Q: What is the target, and where does the binder sit?

A: It is a methyltransferase from Nocardia. The site spans helices and loops, mixing charged side chains, many of them acidic, with hydrophobic and aromatic patches. All structures and binding outcomes here are computed predictions, not experimental measurements.

Q: Here is the target sequence: MSTTLSRSQAKLHREACLLIDADRDLDDDEKRFVLDHWHEAANPEHCLDGAYFTPLGLAGDMRIDVVGTRIVDLCAGIGHLSFACRNLLDHRWNGEQLREFVCVERNPEYVRVGMRIMPEATWVCADVLTVPSMRLRSFDTAIANPPFGPIRRTTNAPGYRGPRFEYHVIAVAASLARRGVFLVPQQSAPFSHSGKRCYTDDPDTEYQKFHTTTGISLEPGCSVDTTYYTDDWHQRPITTEVVVCDFTERPSATVDTDRRHPANGRRFSLPITTTPGPVGLPAA

And here is the starting 90-residue minibinder: SVEEEIQEVIDGLEEFLATSDGKASPRVQLKVATLIVYFKKHNGVLRVERDALENGDASDDISEAFLDRYALELKEQLFRAVRDLILLLR

Predicted complex (target, then binder):
Amino acid sequence: MSTTLSRSQAKLHREACLLIDADRDLDDDEKRFVLDHWHEAANPEHCLDGAYFTPLGLAGDMRIDVVGTRIVDLCAGIGHLSFACRNLLDHRWNGEQLREFVCVERNPEYVRVGMRIMPEATWVCADVLTVPSMRLRSFDTAIANPPFGPIRRTTNAPGYRGPRFEYHVIAVAASLARRGVFLVPQQSAPFSHSGKRCYTDDPDTEYQKFHTTTGISLEPGCSVDTTYYTDDWHQRPITTEVVVCDFTERPSATVDTDRRHPANGRRFSLPITTTPGPVGLPAA
Amino acid sequence: SVEEEIQEVIDGLEEFLATSDGKASPRVQLKVATLIVYFKKHNGVLRVERDALENGDASDDISEAFLDRYALELKEQLFRAVRDLILLLR
């Protein structure tokens, strides 16, 4: 029972729960129904975790900047980003490999639901900050819509000690992948575009500290305006930006601690390009 | 067709990229180049799959209705991205 949902939202949430509990595979339309209507506020413990599931339309626009075949979703929730980033049709073109997903999520209830949405993914029920110690094989792209701001944590990401949890997730991603695509609060991006009449560069002091200590730059990519989706969030009140990172282009950061990233990002410098062949993309 | 509408927009983006306005900002250049690469690929995939379906070579998972939905979603996504580009240029 939820005290924060409308009667209509609660009904649709219960219908999503019935689909999740069904003893059969879900088809694509049923998965989309669950993604649209399984409500993060239906259990009060979810609200306390600060989870805000990405609308599928916004996730689809974030996909434009996602490259490669081995993808990690570092704050997967129930799988909105990973579901949108599937390459079902384009994997058949010229023999491309089907994308492999690893989904990291701390909340075990979200993992249970996500396994119904993305059963083909490897689900890791863990704190995102522990992922570097797992020594996973590297990824082509890391994706996330992390919790924002000062979230309780027991450790720091490599090279960053500040209060913005979104920056900790991005710094973890730098140890795992060649490229990153993330959703962050607008004030955490060094630019603002979403909901504005013009594009401005506006790095604040905390971004400058993050950039200096990690060497990570946040870029706008294809510059999606996230406010188009404002009414599609169940509970999203703040303006966000989509940021893109090229982790292969980092200079060596000036780091004064043992928490420096293991420095494996350099071996991921190969660009991922689409080169038309006789019938499609080249292999490798 | 929807694929032809998508291609017309891609051609327009390529023409724009060659103009002085298209070259004025690295952010605009990056956005336009990203859109061209992405939508060229997926419009190409769509054309190949339609040819395969017409020739009886498509996989069992692919229907004309599936491709029509994919094409419409691709077009709507591209048109939003172009609208956002126009606003950026203001």

Each mutant is made from the incumbent, the best design so far, and compared with it. What comes of changing the binder's leucine 88 to phenylalanine?

A: Computed binding stays about the same. Both side chains rest against target Tyr199 from helix 3, although the pose shifts. The ring seems to add little, and the starting design remains the incumbent.

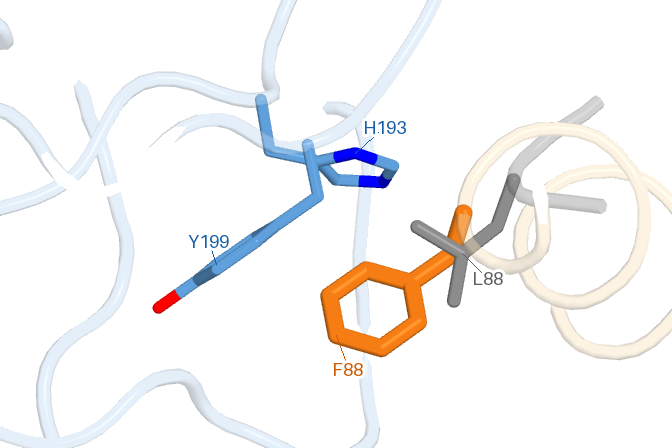
Leucine 88 to phenylalanine, with the old side chain gray, the new one orange, and target His193 and Tyr199 blue. Only one of the repeated predictions is pictured each time, with dashes for its possible hydrogen bonds; only those that persist from model to model count as bonds in the text.

Q: What about arginine 27 to aspartate, valine 45 to arginine, glutamate 49 to lysine and isoleucine 62 to alanine?

A: This mutant is a poorer predicted binder. On helix 2, Arg27 lies against target Tyr199 and Pro220 and forms a salt bridge with Asp201; Asp27 instead sits near the like-charged target Glu219. In a shifted pose, positions 45 and 49 leave target Leu89, and 62 leaves target Arg92. Arg45 gains a hydrogen bond to target Asn94. The charge reversal at 27 plausibly hurts, but it is not isolated.

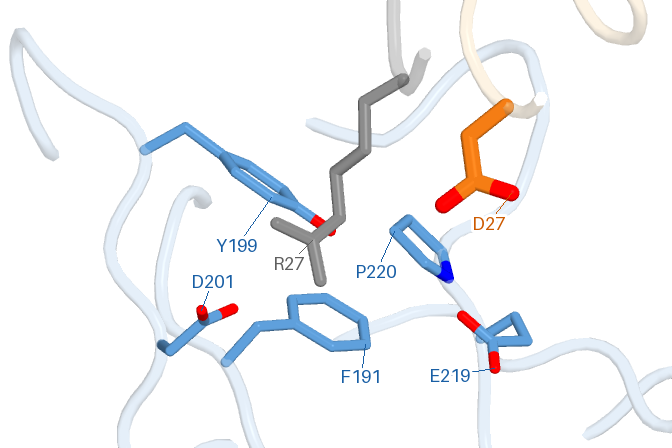
Arginine 27 to aspartate, with target Tyr199, Asp201, Glu219 and Pro220.

Q: And lysine 31 to arginine, tyrosine 38 to alanine, phenylalanine 66 to leucine and arginine 83 to lysine?

A: Computed binding goes down sharply, and the binder cannot be placed reliably. In the incumbent, Lys31 meets target Cys222 and Ser223, Phe66 meets target Leu89, and Tyr38 hydrogen-bonds to target Arg63 while covering Ile64. Alanine can do neither of tyrosine's jobs, though the other edits may share the blame.

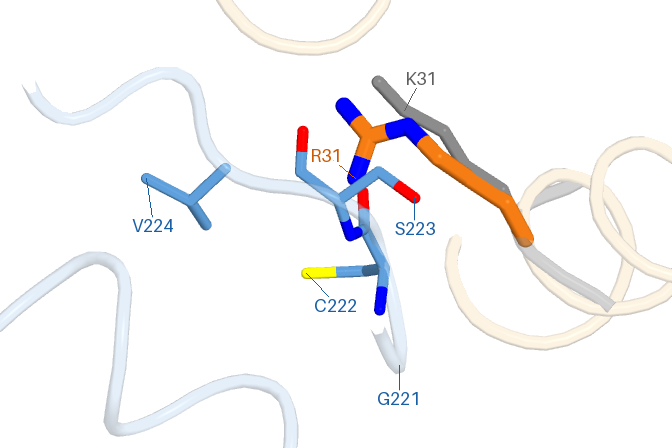
Lysine 31 to arginine, laid onto the incumbent's pose beside target Cys222 and Ser223.

Q: How does arginine 83 to phenylalanine fare?

A: Predicted binding is essentially unchanged. Arg83, on helix 3, only grazes target Tyr228, and phenylalanine finds no lasting partner, so there is apparently little to lose.

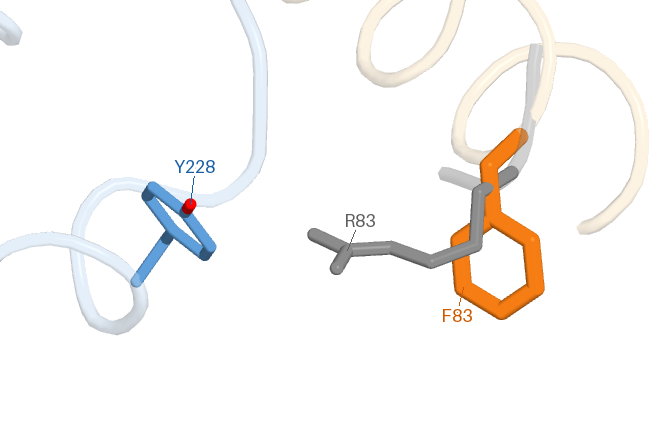
Arginine 83 to phenylalanine, with target Tyr228.

Q: And arginine 80 to tryptophan?

A: Computed binding goes down. From helix 3, Arg80 makes a salt bridge to target Asp61, hydrogen-bonds to Tyr229 and leans on Tyr228. Tryptophan keeps only the Tyr228 contact, suggesting that a neutral ring cannot replace arginine's charge and hydrogen bonding here.

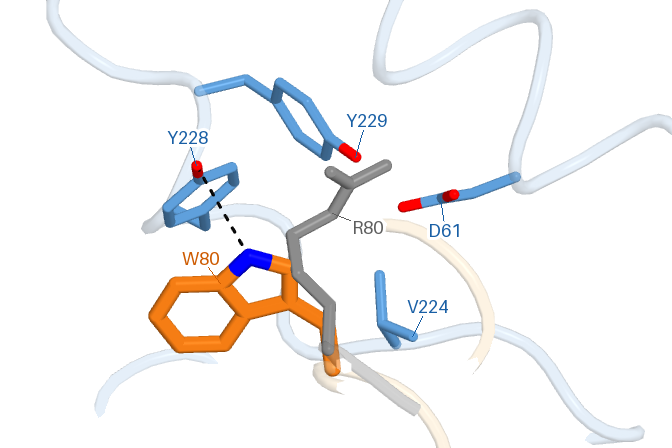
Arginine 80 to tryptophan, with target Asp61, Tyr228 and Tyr229.

Q: What does serine 59 to aspartate do?

A: It leaves computed binding about level. This loop position trades a hydrogen bond with target Arg92 for one with neighboring His91, seemingly an even exchange.

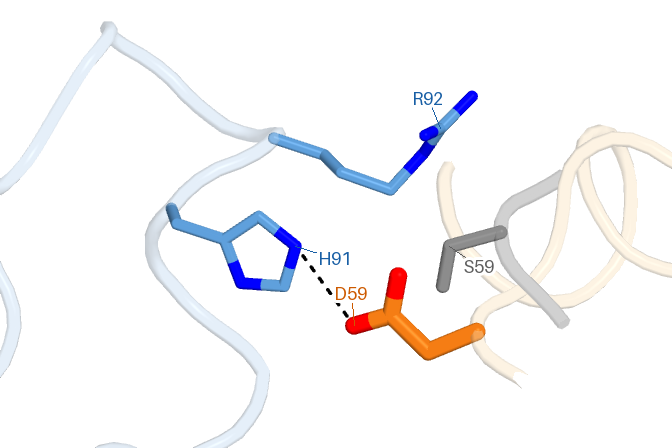
Serine 59 to aspartate, with target His91 and Arg92.

Q: What about tyrosine 38 to methionine, glutamate 49 to glutamine, glutamine 77 to leucine and aspartate 84 to glutamate?

A: The mutant is a far poorer predicted binder, with no dependable placement. The incumbent's Gln77 hydrogen-bonds to target Asp61 and the Gly60 backbone, which leucine's side chain cannot do. Methionine lacks the hydroxyl of Tyr38, and glutamate lengthens Asp84, which bonds to the backbone of target Asp225. Their separate costs are unknown.

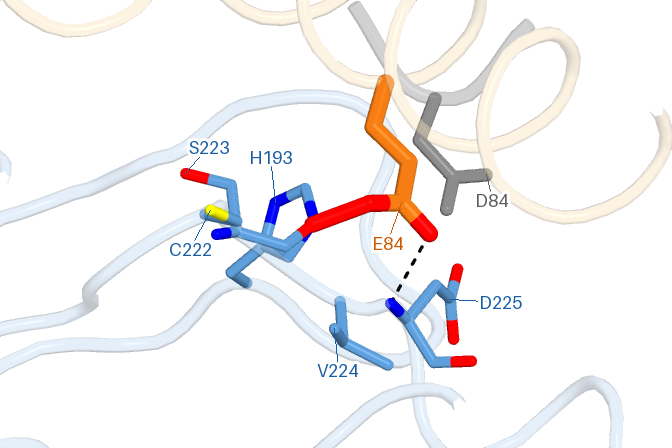
Aspartate 84 to glutamate, with target His193, Val224 and Asp225.

Q: And lysine 31 to leucine, tyrosine 38 to lysine, lysine 41 to aspartate and leucine 67 to alanine?

A: Computed binding falls steeply, again leaving the pose uncertain. Lys41, on helix 2, forms salt bridges with target Asp90 and Glu96, so aspartate would probably be repelled. Lysine at 38 could likewise put a positive charge beside target Arg63. Neither edit is tested alone.

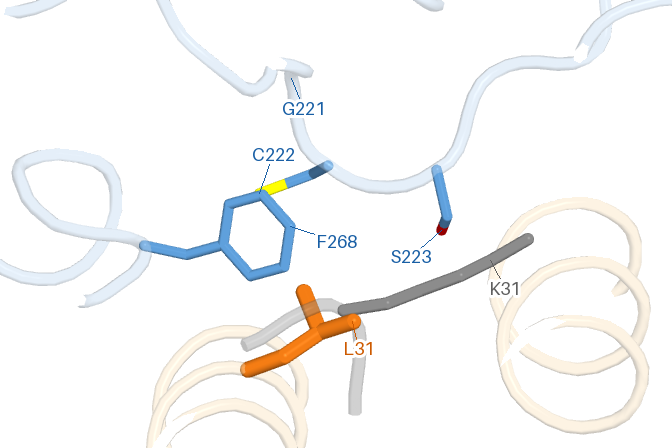
Lysine 31 to leucine, with target Gly221, Cys222 and Ser223.

Q: How about arginine 27 to aspartate, leucine 35 to valine, valine 48 to isoleucine and tyrosine 70 to phenylalanine?

A: That gives a poorer predicted binder. The salt bridge to target Asp201 disappears, while positions 48 and 70 lose target Trp93 and Leu89, respectively. The shifted pose adds hydrogen bonds elsewhere, apparently without compensating. Both mutants carrying Asp27 fare worse, which is suggestive, though each has other edits.

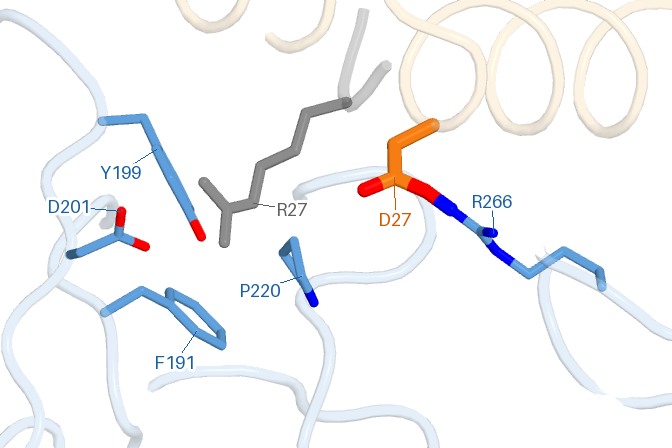
Arginine 27 to aspartate, with target Tyr199, Asp201, Pro220 and Arg266.

Q: What happens with isoleucine 62 to valine?

A: Computed binding hardly moves. Ile62 sits against target Arg92 from a loop; in a shifted pose, the shorter valine only brushes Arg92 and Leu89. Close contact here seems dispensable.

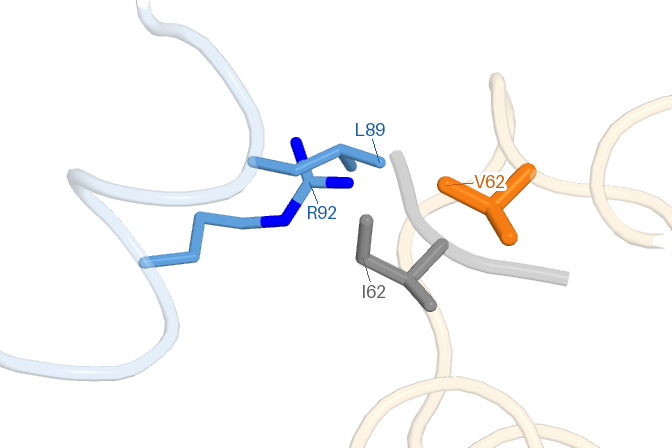
Isoleucine 62 to valine, with target Leu89 and Arg92.

Q: And phenylalanine 66 to tyrosine?

A: It is a comparable predicted binder. Either ring reaches target Leu89 from helix 3, and the added hydroxyl finds no target hydrogen bond. Binder Leu35 gains contact with target Cys222, without evident benefit.

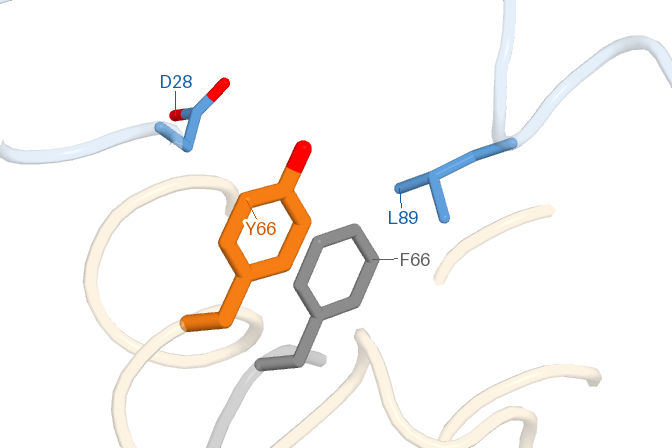
Phenylalanine 66 to tyrosine, with target Asp28 and Leu89.

Q: What about tyrosine 70 to leucine?

A: Predicted binding holds roughly steady. This helix 3 position leaves target Leu89 and just skims Pro282. As the pose shifts, binder Arg69 loses its salt bridge to target Asp29, but hydrogen bonds form to target Trp93 and the Val224 backbone. Gains and losses may cancel.

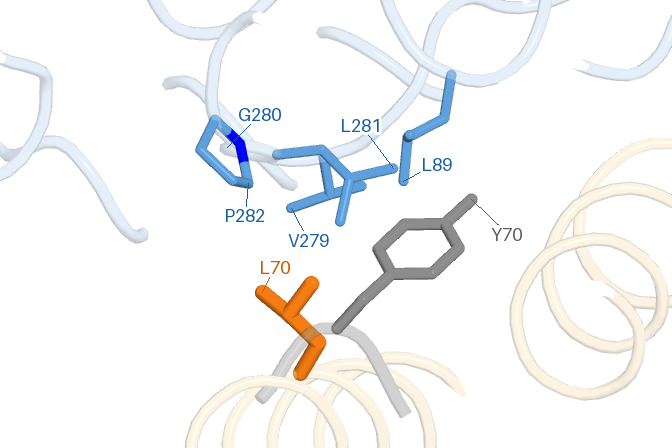
Tyrosine 70 to leucine, with target Leu89, Leu281 and Pro282.

Q: And threonine 34 to valine, valine 48 to threonine, isoleucine 62 to glutamate and leucine 88 to valine?

A: Together they bring computed binding down. Val34 keeps target Cys222 and adds Pro282, but positions 48, 62 and 88 let go of target Trp93, Arg92 and Tyr199, respectively. Making these hydrophobic side chains polar or shorter may cost more than new contacts elsewhere return.

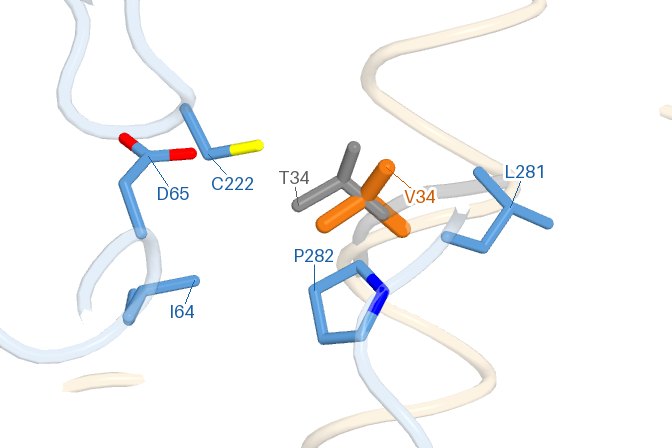
Threonine 34 to valine, with target Ile64, Cys222 and Pro282.

Q: How does valine 45 to leucine do?

A: There is little change in computed binding. This helix 2 position swaps target Leu89 and Trp93 for Asp90, while binder Glu49 and Ala52 take up Trp93, perhaps compensating. The starting design is still the incumbent.

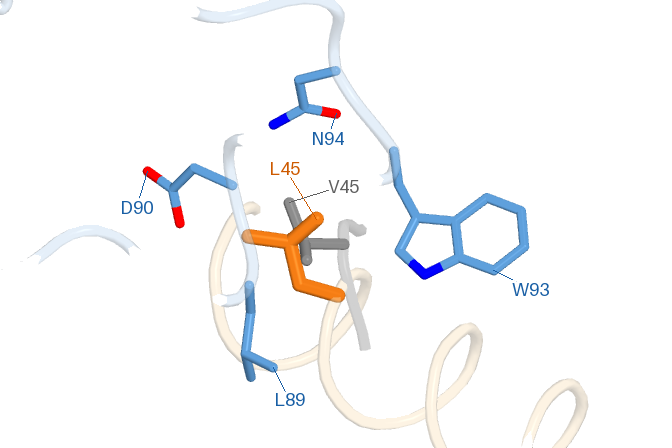
Valine 45 to leucine, with target Leu89, Asp90 and Trp93.

Q: And leucine 87 to lysine?

A: This mutant is a better predicted binder and becomes the incumbent. Near the end of helix 3, Leu87 scarcely reaches target Arg197. Lysine forms a salt bridge with target Asp225, hydrogen-bonds to the His193 and Lys196 backbones, and lies along His193, Arg197 and Cys198. Its long, positively tipped chain likely suits this loop's acid and backbone carbonyls. The pose also shifts, with binder Glu49 and Ala52 gaining target Trp93, Val45 losing it, and Phe66 easing off target Leu89.

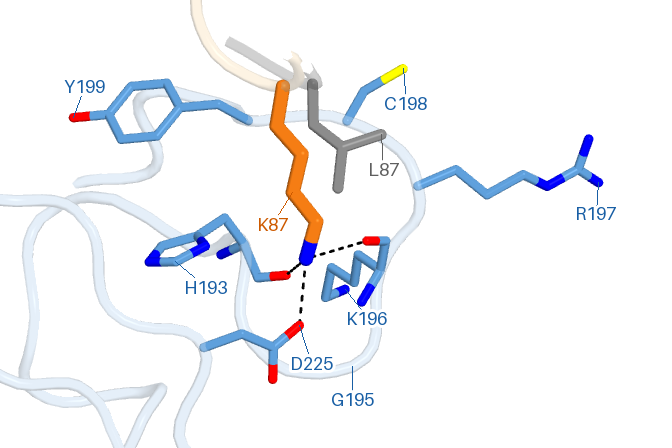
Leucine 87 to lysine, with the old binder laid onto the new pose near target His193, Lys196, Arg197 and Asp225.

Q: With Lys87 in place, what about lysine 23 to glutamate, histidine 42 to glutamine, valine 45 to alanine and phenylalanine 66 to tyrosine?

A: Computed binding goes up, and all these edits are kept. On helix 2, His42 only grazes target Arg63 and Asp90, whereas Gln42 settles against Asp90 and hydrogen-bonds to it. Ala45 keeps target Leu89 and adds Asp90. Binder Lys41 gains target Trp93 as Glu49 and Ala52 release it. Loop position 23 has no stable target partner either way, and 66 stays marginal. An amide donor with a smaller neighbor may fit better around Asp90, but no single edit can take the credit.

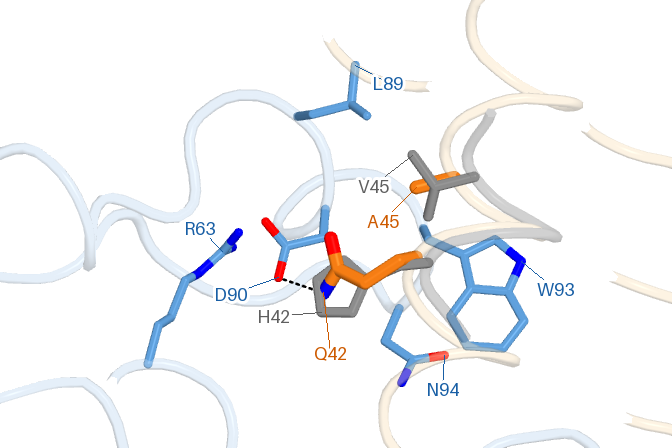
Valine 45 to alanine and histidine 42 to glutamine, with target Arg63, Leu89, Asp90 and Trp93.

Q: Which design is best overall?

A: That mutant, which carries Glu23, Gln42, Ala45, Tyr66 and Lys87. It is a better predicted binder than the start, with a confidently modelled interface. Its sequence is: SVEEEIQEVIDGLEEFLATSDGEASPRVQLKVATLIVYFKKQNGALRVERDALENGDASDDISEAYLDRYALELKEQLFRAVRDLIKLLR

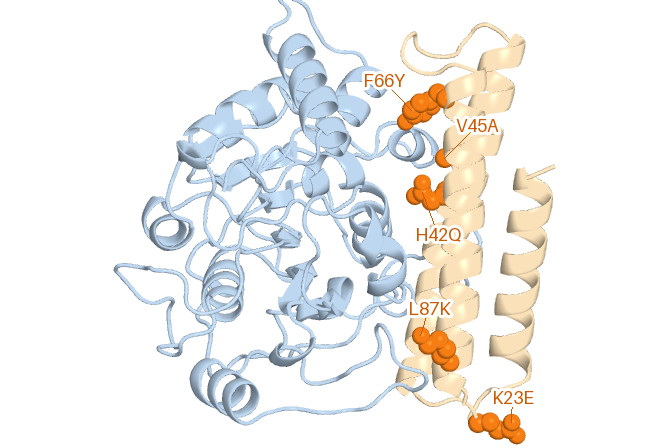
The final complex, with the target pale blue, the binder pale orange, and side chains that differ from the start as orange spheres.

Q: So what does this target want from a binder?

A: The predictions favor long, positive side chains on helices 2 and 3 facing the target's acids. The clearest cases are Arg80 at target Asp61 and Lys87 at target Asp225, each supported by a single edit. Arg27 at target Asp201 and Lys41 at target Asp90 and Glu96 fit the pattern, on evidence from combined edits.

They also favor hydrogen-bonding side chains that fit snugly: Tyr38 and Gln77 around target Ile64, and possibly Gln42 with a small Ala45 at target Asp90. Hydrophobic residues at 48 and 88 cover target Trp93 and Tyr199, while positions 59, 62, 66, 70 and 83 tolerate the single edits tried.

The predictions argue against acids at 27 or 41, tryptophan at 80, and weakening several hydrophobic contacts at once. Replacing Tyr38 also looks risky: every steep fall in computed binding includes an edit there, though always alongside others.